# Side-chain changes in a minibinder against a sigma-70 region 4 domain-containing protein

The target is an RNA polymerase sigma-70 region 4 domain-containing protein from Bacillaceae.

Target sequence: MIIIVSTTIDLTEKERRIDEAYALDNPEGVRLLLSDYHALVKRQYDGDTDAIVILADLSTAIELAHLTYRQKSAINCVFIKDWTQGQTGRELGISQQAVGNYIATTLSKIAAVFEYWAKHDEGYRLSYGKGNLGND

Starting minibinder: DKLTKEQVEELEKDLEETEKNNEGNEQFVKAYKVLRKRIKKSRNPKFLKKFIVKLLKFFSDDEVVKKILLTIIKKFLEKNQ

Here is the predicted structure of the unmutated complex.
Amino acid sequence: MIIIVSTTIDLTEKERRIDEAYALDNPEGVRLLLSDYHALVKRQYDGDTDAIVILADLSTAIELAHLTYRQKSAINCVFIKDWTQGQTGRELGISQQAVGNYIATTLSKIAAVFEYWAKHDEGYRLSYGKGNLGND
Amino acid sequence: DKLTKEQVEELEKDLEETEKNNEGNEQFVKAYKVLRKRIKKSRNPKFLKKFIVKLLKFFSDDEVVKKILLTIIKKFLEKNQ
Repeated sequence: MIIIVSTTIDLTEKERRIDEAYALDNPEGVRLLLSDYHALVKRQYDGDTDAIVILADLSTAIELAHLTYRQKSAINCVFIKDWTQGQTGRELGISQQAVGNYIATTLSKIAAVFEYWAKHDEGYRLSYGKGNLGND
Repeated sequence: DKLTKEQVEELEKDLEETEKNNEGNEQFVKAYKVLRKRIKKSRNPKFLKKFIVKLLKFFSDDEVVKKILLTIIKKFLEKNQ
């Protein structure tokens, strides 16, 4: 990994740090993005154009992930309404464990869309295939 | 299937002209900046169209922005289906 960079990379690294901070081709990166959803919505309304871009891409990725009704309900309850998985289970009439399974599968499906975009040069980068990050 | 370099240049030229005609519309200037950022990330017209549909929802109260975004879809993005 090269940080040659003090001038040119400062601009590039802001965009790369957003992508690296979330690692959206990975279910845990998608989880982090969704956990920040309300903060990103506020940044969007404050005129942060990067927040507008990522939230629009997230919306498209969710569309392309072909989520079931249960999967959509689970992520809405947990990440948008900020319910615990236990509270979500009680409201949806399923176990907390089932909610956790819906969440895990949903995150993987969304991450697969971002991975596809990374592999096809659609504006994202693979996090697990970067030799530059392997020295950490 | 991606927009060619020439198509991107034409799109950017049209966006610059439209920006000049709408300098007093802060919502349009914001939408223009966002669209340029996304075009730099990808030239795939299918995903650009989906992105603009999301912008239409975000800018839903500005009829000038909506009309311009729909025109971009029709002129540049539907020809590459």

All structures and binding effects described here are computed estimates, which only experiments could confirm.

## Helices 2 and 3 and the connecting loop

With V34I, R38L, S42T and F47Y in place, predicted binding is far weaker than for the parent, the best design so far. In the parent, V34 rests against target T49 and I52, R38 forms a salt bridge with target D57 and a hydrogen bond to the E122 backbone, S42 bonds to E122, and F47 lies against target W117 and E122. Leucine cannot replace arginine's polar contacts, but the mutant has no reliable pose, and no single change can be blamed.

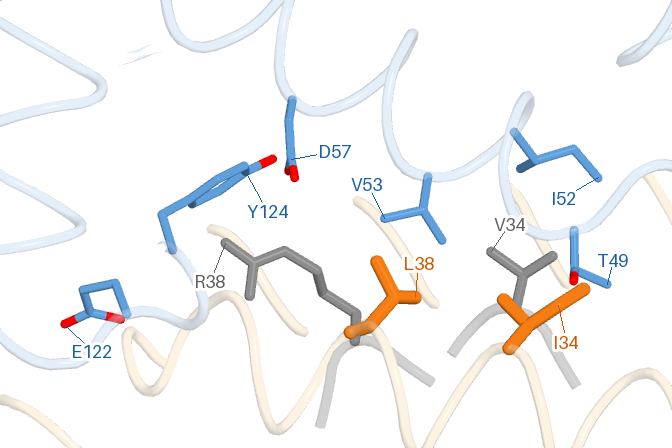
V34I and R38L near target T49, I52, D57 and E122, with old side chains gray, new ones orange and target residues blue. Each close-up shows one of several predicted models, with close polar atoms joined by dashes; the text counts only contacts that most of the models share.

Per the model, binding after K30D moves downward. The lysine on helix 2 lies against target I52, whereas aspartate only grazes T49. The shorter, acidic side chain probably cannot cover this nonpolar patch.

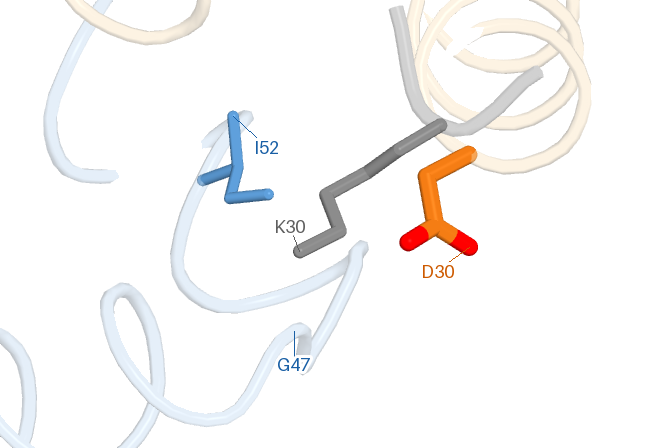
K30D beside target G47 and I52.

The K54R change seems to hurt predicted binding. On helix 3, arginine keeps the lysine's contacts with target A56 and S59, its hydrogen bond to T60 and its salt bridge with E63, and adds a bond to the S59 backbone. The contacts do not explain the decline.

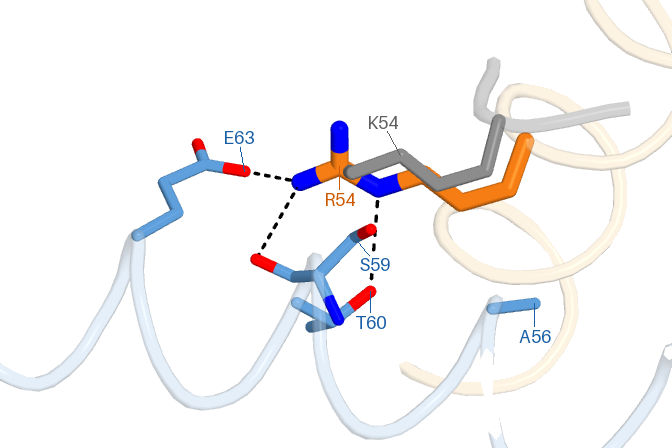
K54R among target A56, S59, T60 and E63.

Following K41F, the target is expected to be bound about as well as by the parent. Both residues touch target G123 and bond to it backbone to backbone, an interaction that needs no particular side chain. The parent keeps its lysine.

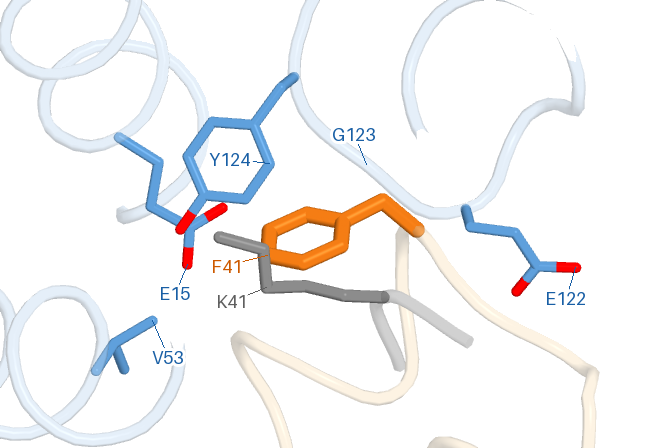
K41F near target V53, G123 and Y124.

With V34A, K37Y, R38Q and K50R in place, modelled binding is far weaker than for the parent. No dependable pose emerges. The parent's K37 bonds to target T49 and pairs with D50, while its K50 touches target T60 and L64. Neutral residues at 37 and 38 cannot form salt bridges with target D50 and D57, a plausible but unisolated cause.

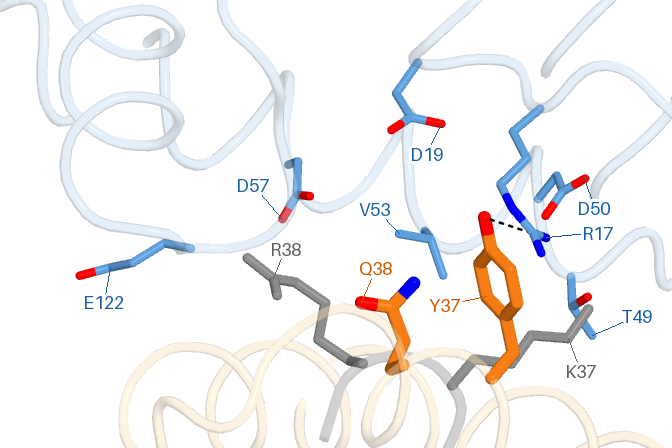
K37Y and R38Q near target T49, D50, D57 and E122.

Per the model, S42N moves binding downward. Like serine, asparagine in this loop touches target E122 and hydrogen-bonds to it. The larger amide may fit less comfortably, although the contacts show no difference.

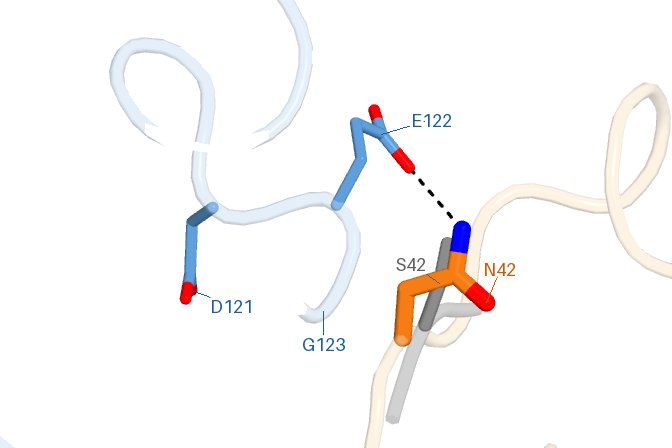
S42N beside target D121, E122 and G123.

## Contacts around target W117 and H120

Together, K2T, V34M, R38H and F47W seem to hurt predicted binding severely. Threonine is probably too short for the bond that K2 makes to the target H120 backbone, histidine is a poor stand-in for arginine's charge, and positions 34 and 47 gain bulk. The pose is too uncertain to show what matters most.

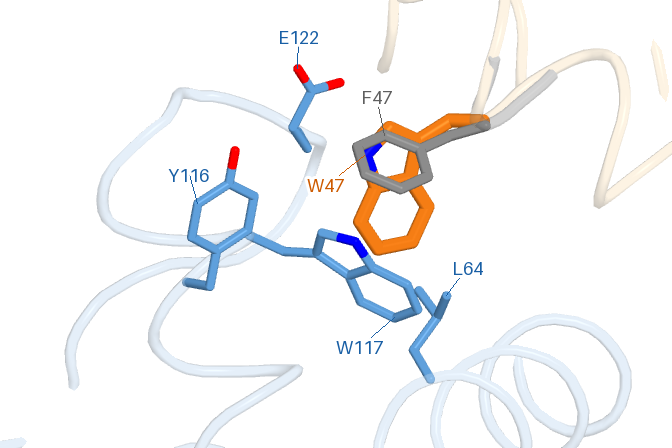
F47W near target L64, W117 and E122, with the mutant laid onto the parent's pose.

Following F47L, the target is predicted to be bound better than by the parent. Leucine keeps the ring's contacts with target W117 and E122. Elsewhere, binder K33 reaches target T49, K41 reaches V53, and K50 gains a salt bridge with E63. A smaller, branched side chain may let the helices settle more closely. This mutant becomes the parent.

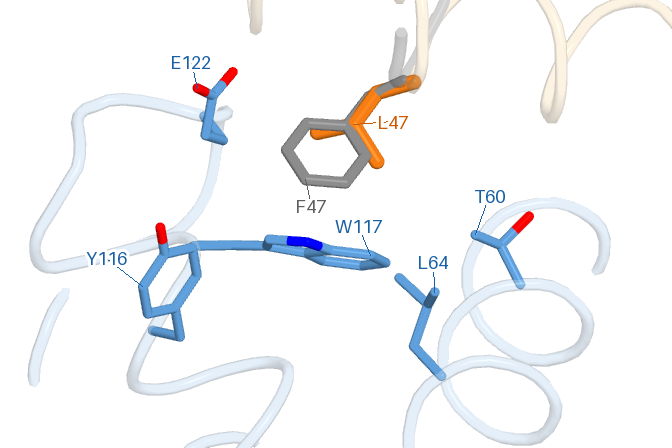
F47L near target T60, L64, W117 and E122.

## The face of helix 2 and its neighbors

With E26K in place, predicted binding is about the same as for the parent. Neither residue touches the target consistently, which probably explains why reversing the charge matters little. Binder K33 and K41 lose their contacts with target T49 and V53, and K41 loses a bond to G123, without evident cost. The change is not kept.

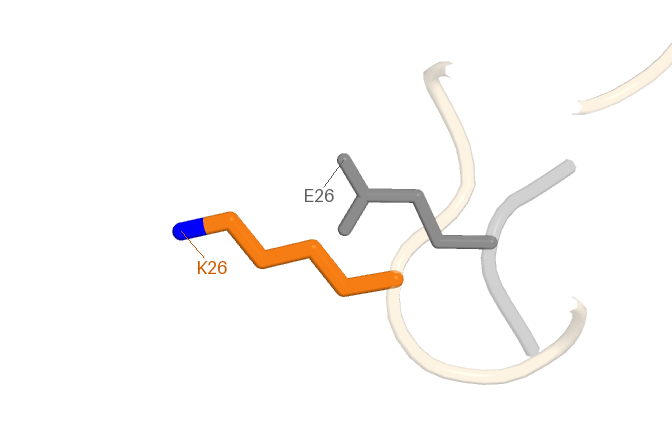
E26K, with no target residue close enough to be drawn.

Per the model, binding after K30D, R38K, K54R and F58Y moves sharply downward. The complex cannot be placed with confidence. K30D and K54R were each unfavorable alone, lysine at 38 keeps the charge but loses arginine's broad bonding group, and tyrosine adds a hydroxyl where F58 meets target Q44, Y45 and I52. Their shares cannot be separated.

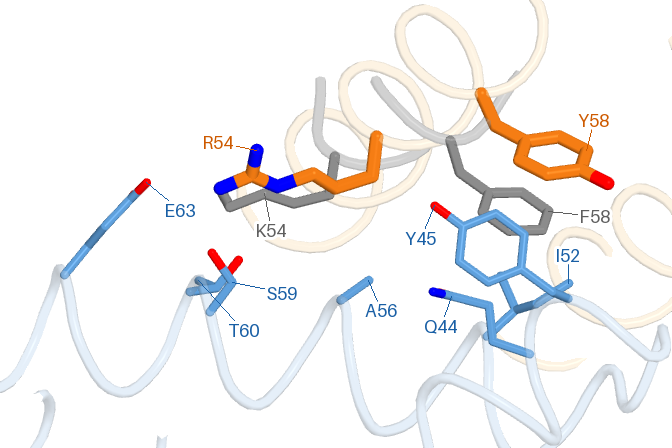
K54R and F58Y near target Y45, I52, T60 and E63, with the mutant laid onto the parent's pose.

The V34A change seems to do little to predicted binding. Alanine still touches target I52 but no longer T49. Binder K30 also lets go of I52, K33 leaves T49, and K37 loses its hydrogen bond to T49. These contacts appear dispensable here, and the parent stays as it is.

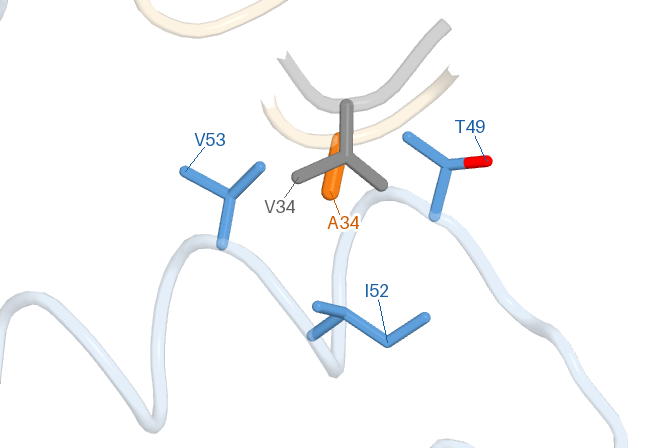
V34A beside target T49, I52 and V53.

Following K30R, the target is expected to be bound about as well as by the parent. Arginine lies against target G47 and I52, as the parent's lysine does, although binder K41 loses its V53 contact and a bond to G123. Set beside K30D, this suggests that a long, basic side chain suits the position. Lysine is retained.

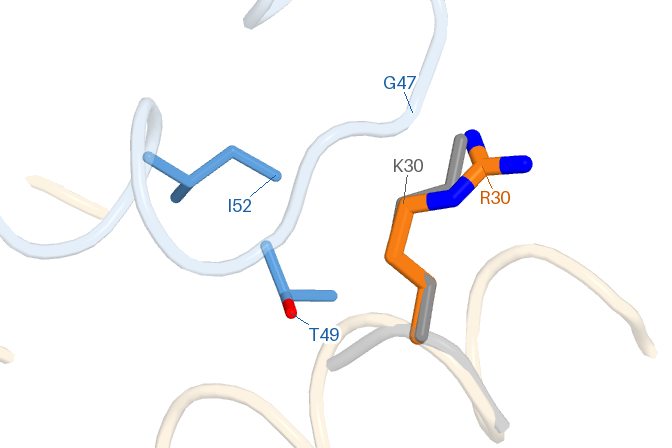
K30R near target G47, T49 and I52.

With R38E in place, predicted binding is far weaker than for the parent. No credible pose remains. Glutamate would put a negative charge where arginine pairs with target D57, and it cannot donate a hydrogen bond to the E122 backbone. This single change shows how sensitive the position is, and suggests a shared cause for the earlier mutants lacking R38.

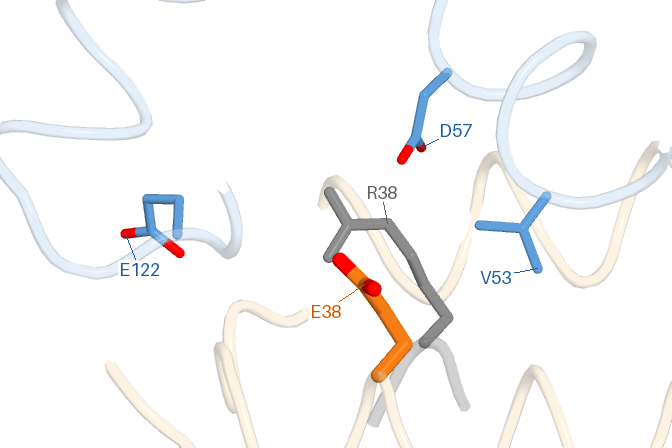
R38E near target V53, D57 and E122, with the mutant laid onto the parent's pose.

## From the end of helix 2 along helix 3

Per the model, binding after K30W, K41R, L47M and K54N moves steeply downward. Tryptophan trades target I52 for T49, and methionine keeps leucine's partners. R41 retains the parent's salt bridge with target D19 and gains links to D57 and Y124, but comes close to the like-charged R17. N54 still bonds to target T60, yet loses S59 and the E63 salt bridge, while binder F58 leaves target Y45. Repulsion and lost reach may both contribute, though neither is isolated.

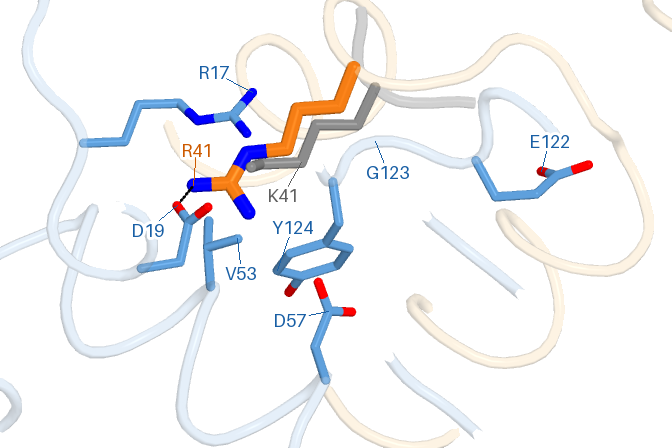
K41R among target R17, D19, D57, G123 and Y124.

The combination of K2N, K41H, N44H and L47H seems to hurt predicted binding greatly. N2 loses the bond to target H120. H41 still touches target G123 but no longer bonds to it or pairs with D19, and H44 gives up asparagine's hydrogen bond to E122. H47 gains bonds to target D57 and E122, while binder R38 fits less closely against D57 and K50 loses E63. The new bonds apparently do not offset these losses.

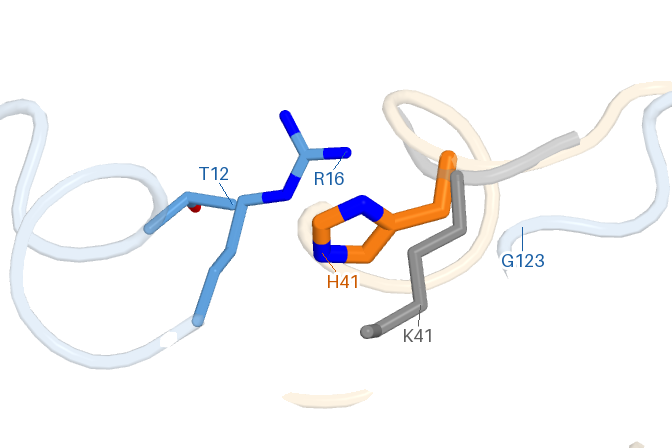
K41H near target T12, R16 and G123, with the parent laid onto the mutant's pose.

Following V34A, K50L, K54Q and F58M, the target is predicted to be bound better than by the parent. A34 again touches only target I52, and the same nearby contacts lapse as with V34A alone. L50 gives up the salt bridge with target E63 but touches L64 as well as T60. Q54 keeps target A56, S59 and T60 and meets E63 with a hydrogen bond, while binder K57 takes up a salt bridge there. M58 keeps target Q44 and exchanges Y45 and I52 for L55 and A56, and binder K30 gains a bond to the Y45 backbone. Since V34A alone was neutral, the gain probably involves the helix 3 changes, though none can be credited individually. All four changes are kept.

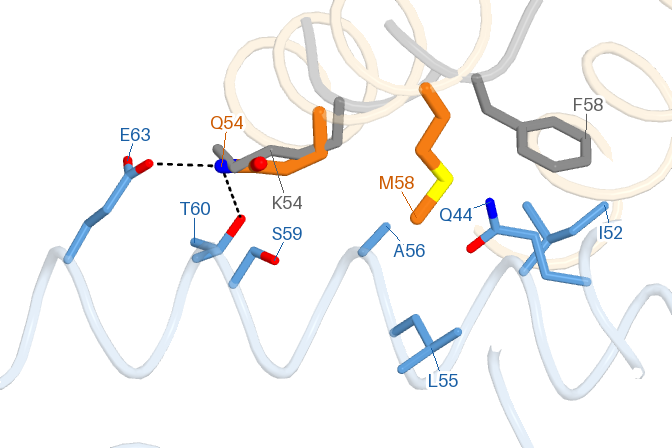
K54Q and F58M near target Q44, L55, A56, T60 and E63.

## What the target asks of a binder

The best design carries V34A, F47L, K50L, K54Q and F58M. Its modelled interface is confident, and its predicted binding is far better than that of the starting design.

Final sequence: DKLTKEQVEELEKDLEETEKNNEGNEQFVKAYKALRKRIKKSRNPKLLKLFIVQLLKMFSDDEVVKKILLTIIKKFLEKNQ

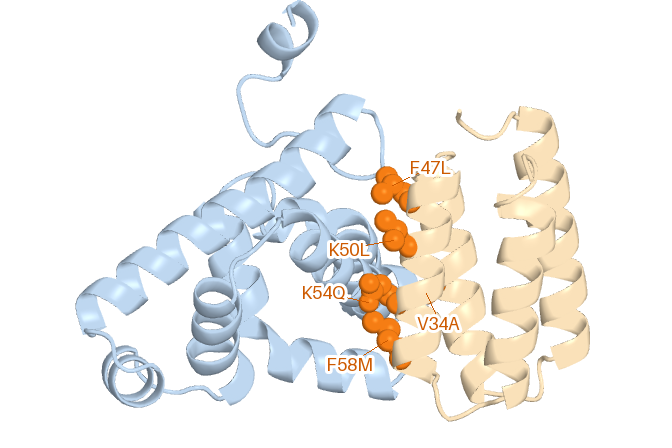
The final complex, with the target pale blue, the binder pale orange and the side chains that differ from the start as orange spheres.

The predictions favor a binder that meets this acidic surface with well-placed charges and hydrogen bonds. Arginine at 38, facing target D57 and the E122 backbone, is the clearest requirement, as every mutant without it fares far worse. Binder K37 pairs with target D50, while K2, S42 and N44 bond to target H120 and E122. Position 41 holds target G123 through its backbone and accepts lysine or phenylalanine.

Along helix 3, the predictions favor leucine over phenylalanine at 47, against target W117. Binder F51, never varied, covers target V53 and A56. L50, Q54 and M58 are supported as a set, placing flexible nonpolar side chains against target L64 and L55 and a neutral amide between T60 and E63, with binder K57 supplying the charge. Position 30 takes lysine or arginine, and 34 takes valine or alanine.

The changes to avoid, on these predictions, are an acid at 30 or 38, asparagine at 42 and arginine at 54. The last two show that a similar side chain can keep every contact and still weaken modelled binding.